Client: An arginine juts from a helix amid acidic and nonpolar neighbours at this site on my target, a DUF664 domain-containing protein from the Terrabacteria group. My minibinder has 79 residues.

Target: MLTDAFGRIREIVHEAVDGLSPDELAVRVDEGANSIAWLVWHLTRVQDDHVADAAGTEEVWIAQEWSERFALPFPSGATGYGHRAEDIAALGGSGIGAELLAGYHDAVHERTVAYLGTLDDADLERVVDDAWTPPVTLGVRLVSVVSDDLQHAGQAAFVRGWLERP

Starting binder: SFDYDDYYLEFYYLPDPYGDSPYDIYLFMAYYYDSEDDEDVQGQLLIFYNKDTGKVYIYLFERRYDKDGDYKNYAYKLN

Here is the predicted structure of the unmutated complex.
Amino acid sequence: MLTDAFGRIREIVHEAVDGLSPDELAVRVDEGANSIAWLVWHLTRVQDDHVADAAGTEEVWIAQEWSERFALPFPSGATGYGHRAEDIAALGGSGIGAELLAGYHDAVHERTVAYLGTLDDADLERVVDDAWTPPVTLGVRLVSVVSDDLQHAGQAAFVRGWLERP
Amino acid sequence: SFDYDDYYLEFYYLPDPYGDSPYDIYLFMAYYYDSEDDEDVQGQLLIFYNKDTGKVYIYLFERRYDKDGDYKNYAYKLN
């Protein structure tokens, strides 16, 4: 179930960015909208953060030096939460290309699938976050990541469809 | 204090690119004001439907904002 869902998200991410220039990836449908580049970067950062936290590992973003390759004008720990229009514009001005976005997502996806392959049913029932009401188990946490990724990937697909209209 | 016009809905479908999965996967988003608790609510309803077994797996996620902009997260498996 989870591996299937993350695999579908990966396919949408690749389809959303494939063949687009950095300028096209930075396009916003209006000044309040998120770009494809921001949406794909943000969803991947969120997945990386949550999977690394659950696994007790370092985020791919830092461990594989993706933060340096992107060279964004944000602190290295930024995930995009709380970003406003000027932050989205700043990411668009960084010249982020499709290969970089897809490459980072694939690296995170590989770690996600590998981590999911280590889990059994007992692992999924372990409480991992007491800040939620009720406290969140690992299984529910991972489903919440799927939900967030799906929303953002779906939005990226809408922006791509908008760009391709005659 | 909110009326019907303060209520926003979104729908997402997650396609099966190779047609070999037993699952249909859907996300419904709702954004509304809960006047009883005086909170703005972002709700997410995620549904997995297994076409082979007929089983449905339903998850509800909510983020509820108070008037100061602070929030709490809620997660439910509804099955």
């Amino acid at each position: 179930m989870l591996t299937d869902a993350f695999g579908r998200i990966r396919e949408i991410v690749h389809e959303a960015v494939d063949g687009l220039s950095p300028d096209e990836l930075a396009v916003r449908v209006d000044e309040g909208a998120n770009s494809i580049a921001w949406l794909v970067w943000h969803l991947t950062r969120v997945q990386d953060d949550h999977v690394a936290d659950a696994a007790g590992t370092e985020e791919v973003w830092i461990a594989q030096e993706w933060s340096e390759r992107f060279a964004l004008p944000f602190p290295s720990g930024a995930t995009g939460y709380g970003h406003r229009a000027e932050d989205i514009a700043a990411l668009g001005g960084s010249g982020i290309g499709a290969e970089l976005l897809a490459g980072y997502h694939d690296a995170v996806h590989e770690r996600t699938v590998a981590y999911l392959g280590t889990l059994d049913d007992a692992d999924l029932e372990r409480v991992v976050d007491d800040a939620w009401t009720p406290p969140v188990t690992l299984g529910v946490r991972l489903v919440s990541v799927v939900s967030d990724d799906l929303q953002h990937a779906g939005q990226a697909a809408f922006v791509r469809g908008w760009l391709e209209r005659p | 204090s909110f009326d019907y016009d303060d209520y926003y809905l979104e729908f997402y479908y997650l396609p099966d690119p190779y047609g070999d999965s037993p699952y249909d996967i859907y996300l419904f988003m709702a954004y509304y004001y809960d006047s009883e608790d005086d909170e703005d609510v972002q709700g997410q309803l995620l549904i997995f439907y297994n076409k082979d077994t007929g089983k449905v797996y339903i998850y509800l996620f909510e983020r509820r904002y108070d008037k100061d902009g602070d929030y709490k997260n809620y997660a439910y498996k509804l099955n």

Consultant: That is target Arg8, and the binder faces the site with five strands and a loop. Every structure and binding effect here comes from computation, not measurement.

Client: In the first round, binder Asp16 touches target Arg8, and Ile25, on strand 2, touches Ala5 and Arg8. With D16T/I25E, would you expect a stronger or weaker binder?

Consultant: Weaker, by prediction, so the start remains the parent sequence. No reliable pose emerges. Burying a charge against target Ala5 could be costly, but neither change is isolated.

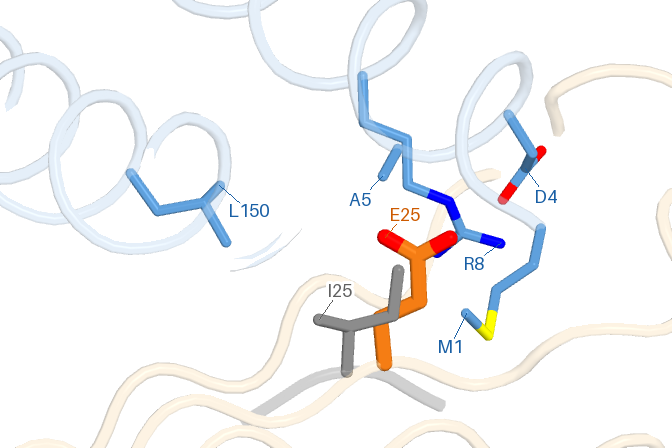
I25E near target Ala5 and Arg8, with the old side chain gray, the new one orange and target residues blue. Dashes in these pictures mark polar contacts in a single prediction; the discussion ignores those that don't recur across predictions.

Client: Binder Gln44, on strand 3, hydrogen-bonds to target Ser147. Pick the word for Q44F's predicted binding: stronger or weaker?

Consultant: Neither; about equal, so the parent sequence stays. Phe44 rests against target Gln151, perhaps offsetting the lost bond, while binder Tyr12 loses its packing.

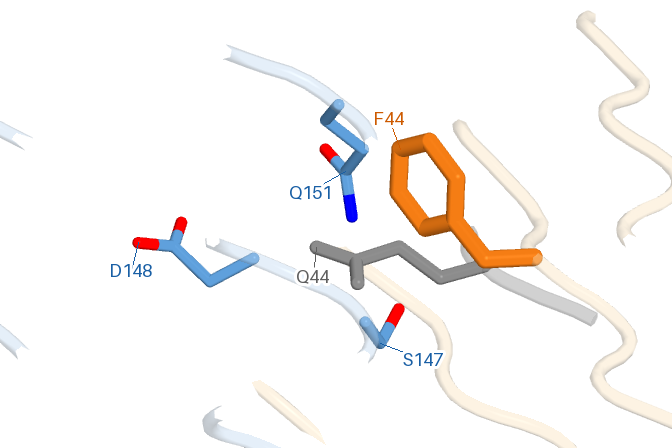
Q44F near target Ser147 and Gln151.

Client: Binder Leu14, on strand 1, touches target Arg8, Ile9, Ile12 and Leu150. Would L14F/Q44N, which also shortens Ser147's partner, bind any differently?

Consultant: Yes, more strongly in the prediction, and both changes carry forward. Phe14 keeps a backbone bond to Arg8 and lies against Ile12 and Leu150, while Asn44 bonds to both target Ser147 and Gln151. The ring plausibly suits the nonpolar patch and the amide the polar one, though the credit can't be divided.

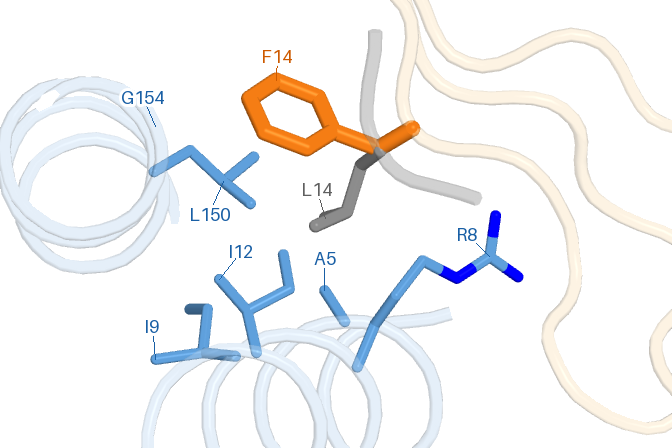
L14F near target Arg8, Ile12 and Leu150.

Client: Binder Ser21, in the loop, hydrogen-bonds to target Asp4 and Arg8, and Asn44 has the bonds you just described. Should I prioritize S21Q/N44L?

Consultant: No, predicted binding falls sharply, and the binder can't be placed with confidence. Leucine cannot make asparagine's side-chain bonds, and glutamine may be too long for serine's spot.

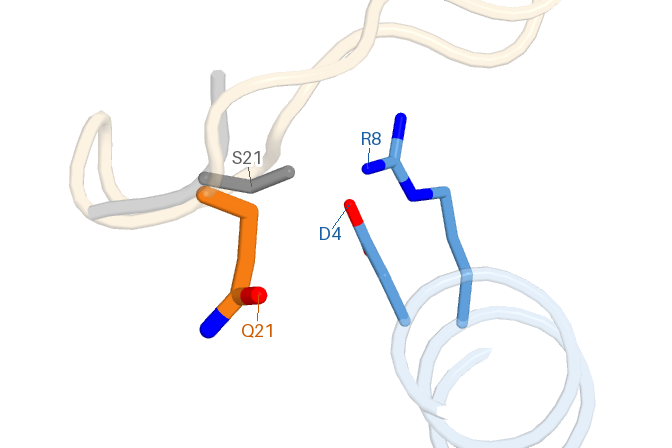
S21Q near target Asp4 and Arg8.

Client: On binder strand 4, Tyr59 meets target Met1 and Val143, while Arg63 grazes target Tyr81. Can Y59L/R63I out-bind the parent sequence?

Consultant: No, it is predicted to fall far short. Without a dependable pose, I can only suspect that leucine fails to span the surface the ring covers.

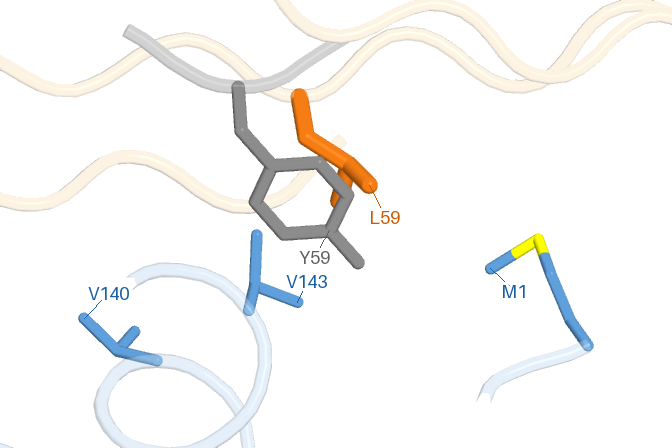
Y59L near target Met1 and Val143.

Client: I'm thinking about S21Y/F61L. Binder Ser21 bridges target Asp4 and Arg8; Phe61, on strand 4, covers target Trp132, Val143, Ser144 and Ser147. Worth it?

Consultant: Probably not; a large drop is predicted. Leu61 retains only Ser144. Tyr21 trades serine's bonds for one to target Glu11, which binder Tyr18 lets go. Either the reduced coverage or the rearranged loop contacts could be responsible.

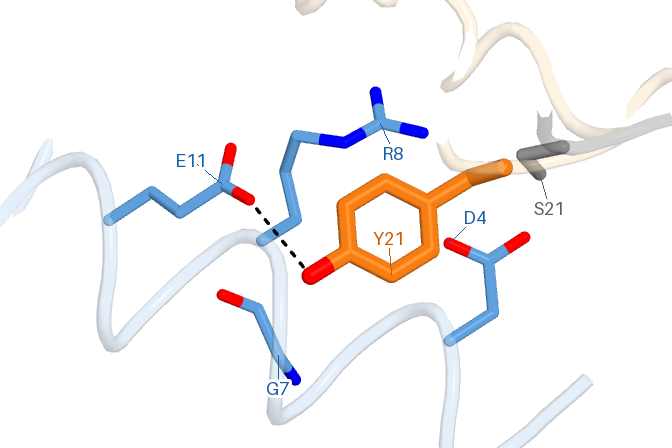
S21Y near target Asp4, Arg8 and Glu11.

Client: In the binder loop, Tyr18 leans on and hydrogen-bonds to target Glu11, and Pro22 skims Asp4. Would you call Y18D/P22V stronger or weaker?

Consultant: Weaker, as modelled. Val22 remains marginal, but Asp18 and binder Asp16 now sit close to Glu11, suggesting repulsion between negative charges.

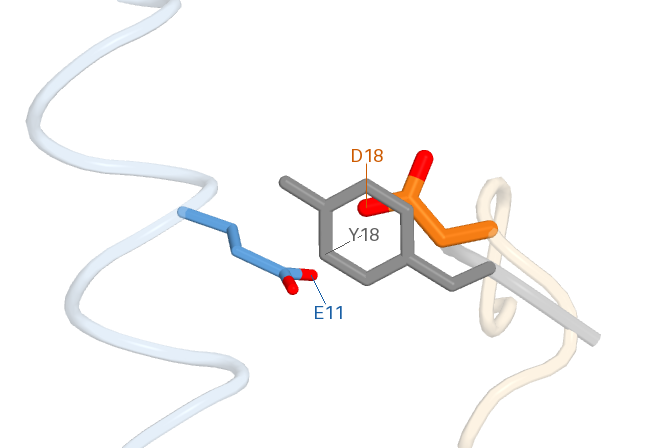
Y18D near target Glu11.

Client: Binder Met29, on strand 2, lies against target Gln151. Which word fits M29A, stronger or weaker?

Consultant: Neither; predicted binding is comparable, and Met29 stays. Alanine hardly reaches Gln151, so that contact seems to contribute little.

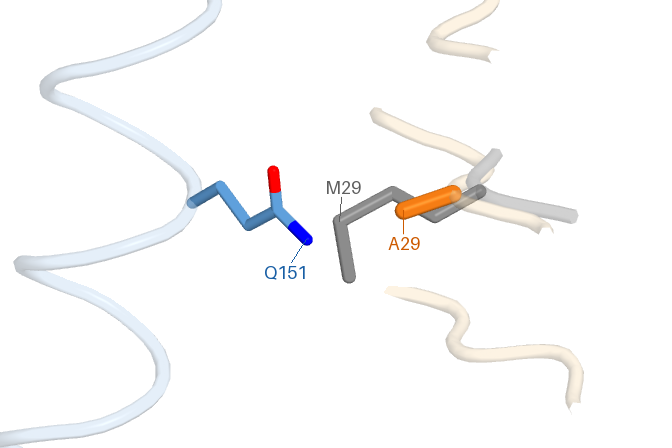
M29A near target Gln151.

Client: Back to binder Phe61, over target Trp132, Val143, Ser144 and Ser147. Would F61Y make any difference?

Consultant: Essentially none is predicted, so Phe61 stays. Tyrosine keeps those contacts and hydrogen-bonds to the backbone of target Val140 and Ser144. The new bonds may only repay the cost of taking its hydroxyl out of water.

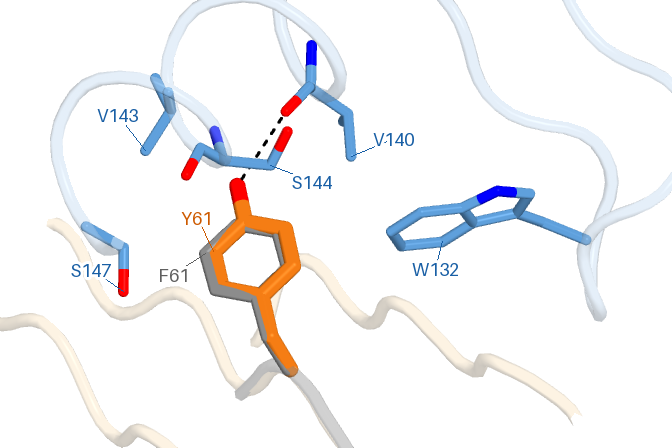
F61Y near target Trp132, Val140 and Ser144.

Client: Binder Pro15, in the loop, brushes target Arg8. Ala75, on strand 5, touches target Trp132 and pairs backbones with Thr133. Does P15D/A75L deserve priority?

Consultant: No, computed binding drops steeply. Asp15 still only brushes Arg8, while Leu75 keeps alanine's contacts and adds target Val136 and Val140. The contacts don't explain the loss; a looser loop or crowding might.

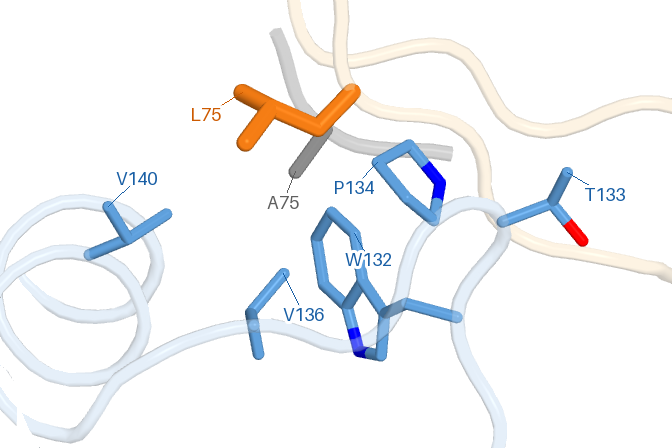
A75L near target Trp132, Val136 and Val140.

Client: Binder Tyr12, on strand 1, now scarcely reaches target Gly154 and Gln155. Can Y12M beat the parent sequence?

Consultant: Yes, it is predicted to, and Met12 carries forward. It settles against Gly154, where a flexible side chain may fit the exposed helix surface better than a ring. Tyr12 also reaches Gly154 in several variants that gain nothing, so contact alone isn't the explanation.

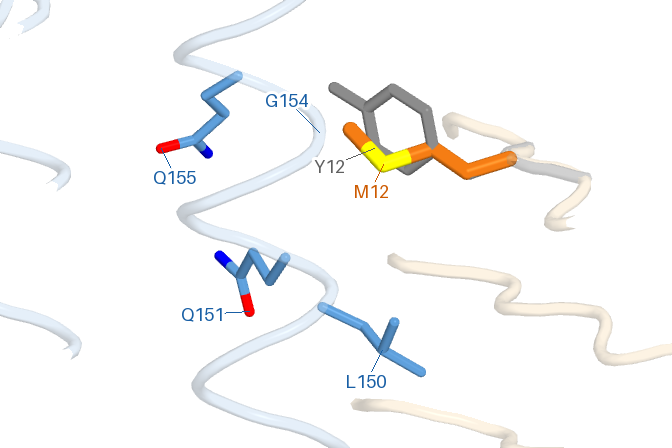
Y12M near target Gly154 and Gln155.

Client: Binder Phe14 sits on target Ile12 and Leu150, and Arg63 is at the fringe of target Tyr81. Is F14N/R63L worth making?

Consultant: Probably not; expected binding is much weaker. Asn14 keeps Leu150 and the backbone bond to target Arg8 but loses Ile12, and Leu63 finds no lasting partner. A small polar group on a nonpolar patch is the likelier culprit, though the changes come together.

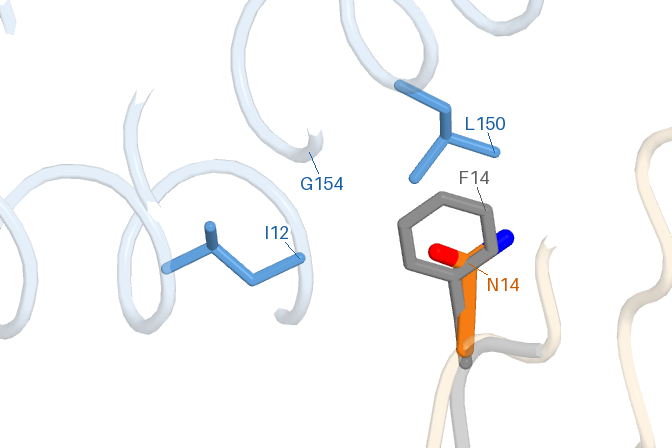
F14N near target Ile12 and Leu150.

Client: Binder Leu27, on strand 2, contacts target Leu150 and Gln151; Arg63 still grazes Tyr81. If L27R/R63M were made, would the result be stronger or weaker?

Consultant: Far weaker, by prediction. Arg27 hydrogen-bonds to target Ser147 and Gln151 but leaves Leu150, and binder Asn44 loses Ser147. Met63 makes no consistent contact. Burying a charge and displacing an existing bond probably cost more than the new bonds return.

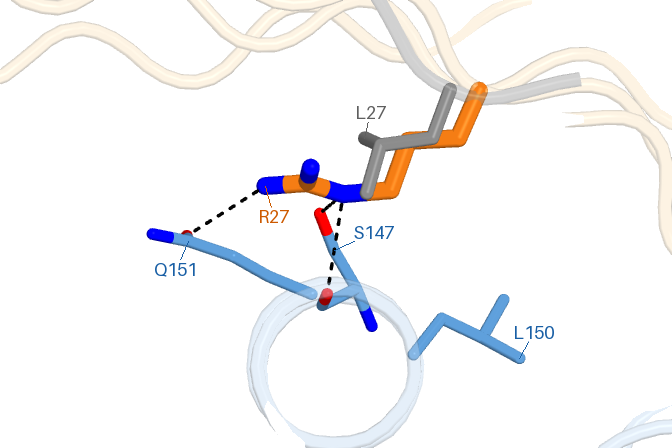
L27R near target Ser147, Leu150 and Gln151.

Client: On binder strand 3, Asn44 bonds to target Ser147 and Gln151, and Leu46 touches Ser147. Your word for N44H/L46F: stronger or weaker?

Consultant: Weaker, by a wide predicted margin. His44 holds only Ser147. Phe46 spreads over target Val143, Val146, Ser147 and Leu150, but binder Leu27 loses Leu150 and Tyr59 loses target Met1. The larger rings may crowd out their neighbours.

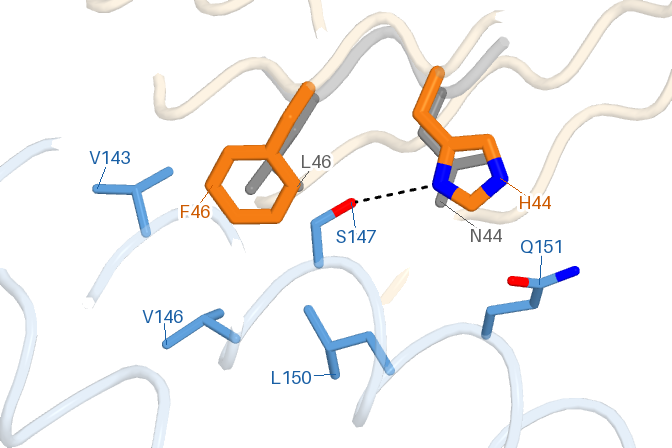
N44H/L46F near target Val143, Ser147, Leu150 and Gln151.

Client: Binder Pro17, in the loop, rests on target Arg8, and Tyr74, on strand 5, on target Thr133. Would P17K/Y74H bind differently from the parent sequence?

Consultant: Yes, more strongly as modelled, and both are kept. Lys17 forms a salt bridge with target Glu15, and His74 adds a hydrogen bond to Thr133's backbone, though binder Tyr18 loses its bond to Glu11. Either new pairing could account for the gain.

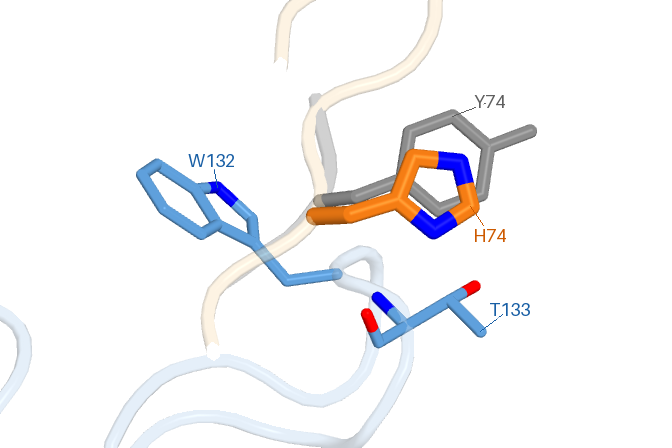
Y74H near target Trp132 and Thr133.

Client: Which design comes out best overall?

Consultant: The one carrying Y12M/L14F/P17K/Q44N/Y74H. It is predicted to bind far better than the start, with a confidently modelled interface.

Best binder: SFDYDDYYLEFMYFPDKYGDSPYDIYLFMAYYYDSEDDEDVQGNLLIFYNKDTGKVYIYLFERRYDKDGDYKNHAYKLN

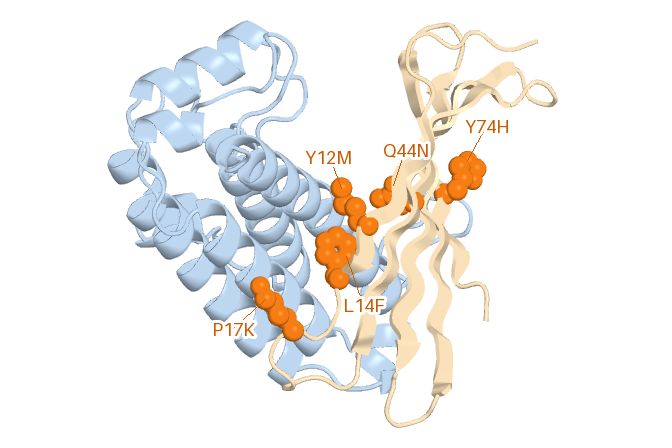
The whole final complex, with the target pale blue, the binder pale orange and side chains that differ from the start as orange spheres.

Client: So what does this target want from a binder?

Consultant: The predictions favor nonpolar cover along its helices: binder Phe14 on target Ile12 and Leu150, Met12 on Gly154, Ile25 on Ala5, Leu27 on Leu150, and aromatic rings at 59 and 61 over Val143. They also favor compact polar partners, with binder Ser21 at target Asp4 and Arg8, Asn44 at Ser147 and Gln151, and His74 at Thr133, plus a positive charge at 17 facing Glu15. Binder position 29 tolerates alanine, and 61 tolerates tyrosine.

They argue against acids near target Glu11, charges at binder positions 25 and 27, smaller replacements for the rings at 14, 59 and 61, and extra bulk at 21, 46 and 75, even when it adds contacts. Only Met12's gain is isolated, so most of these preferences are inferred from paired changes.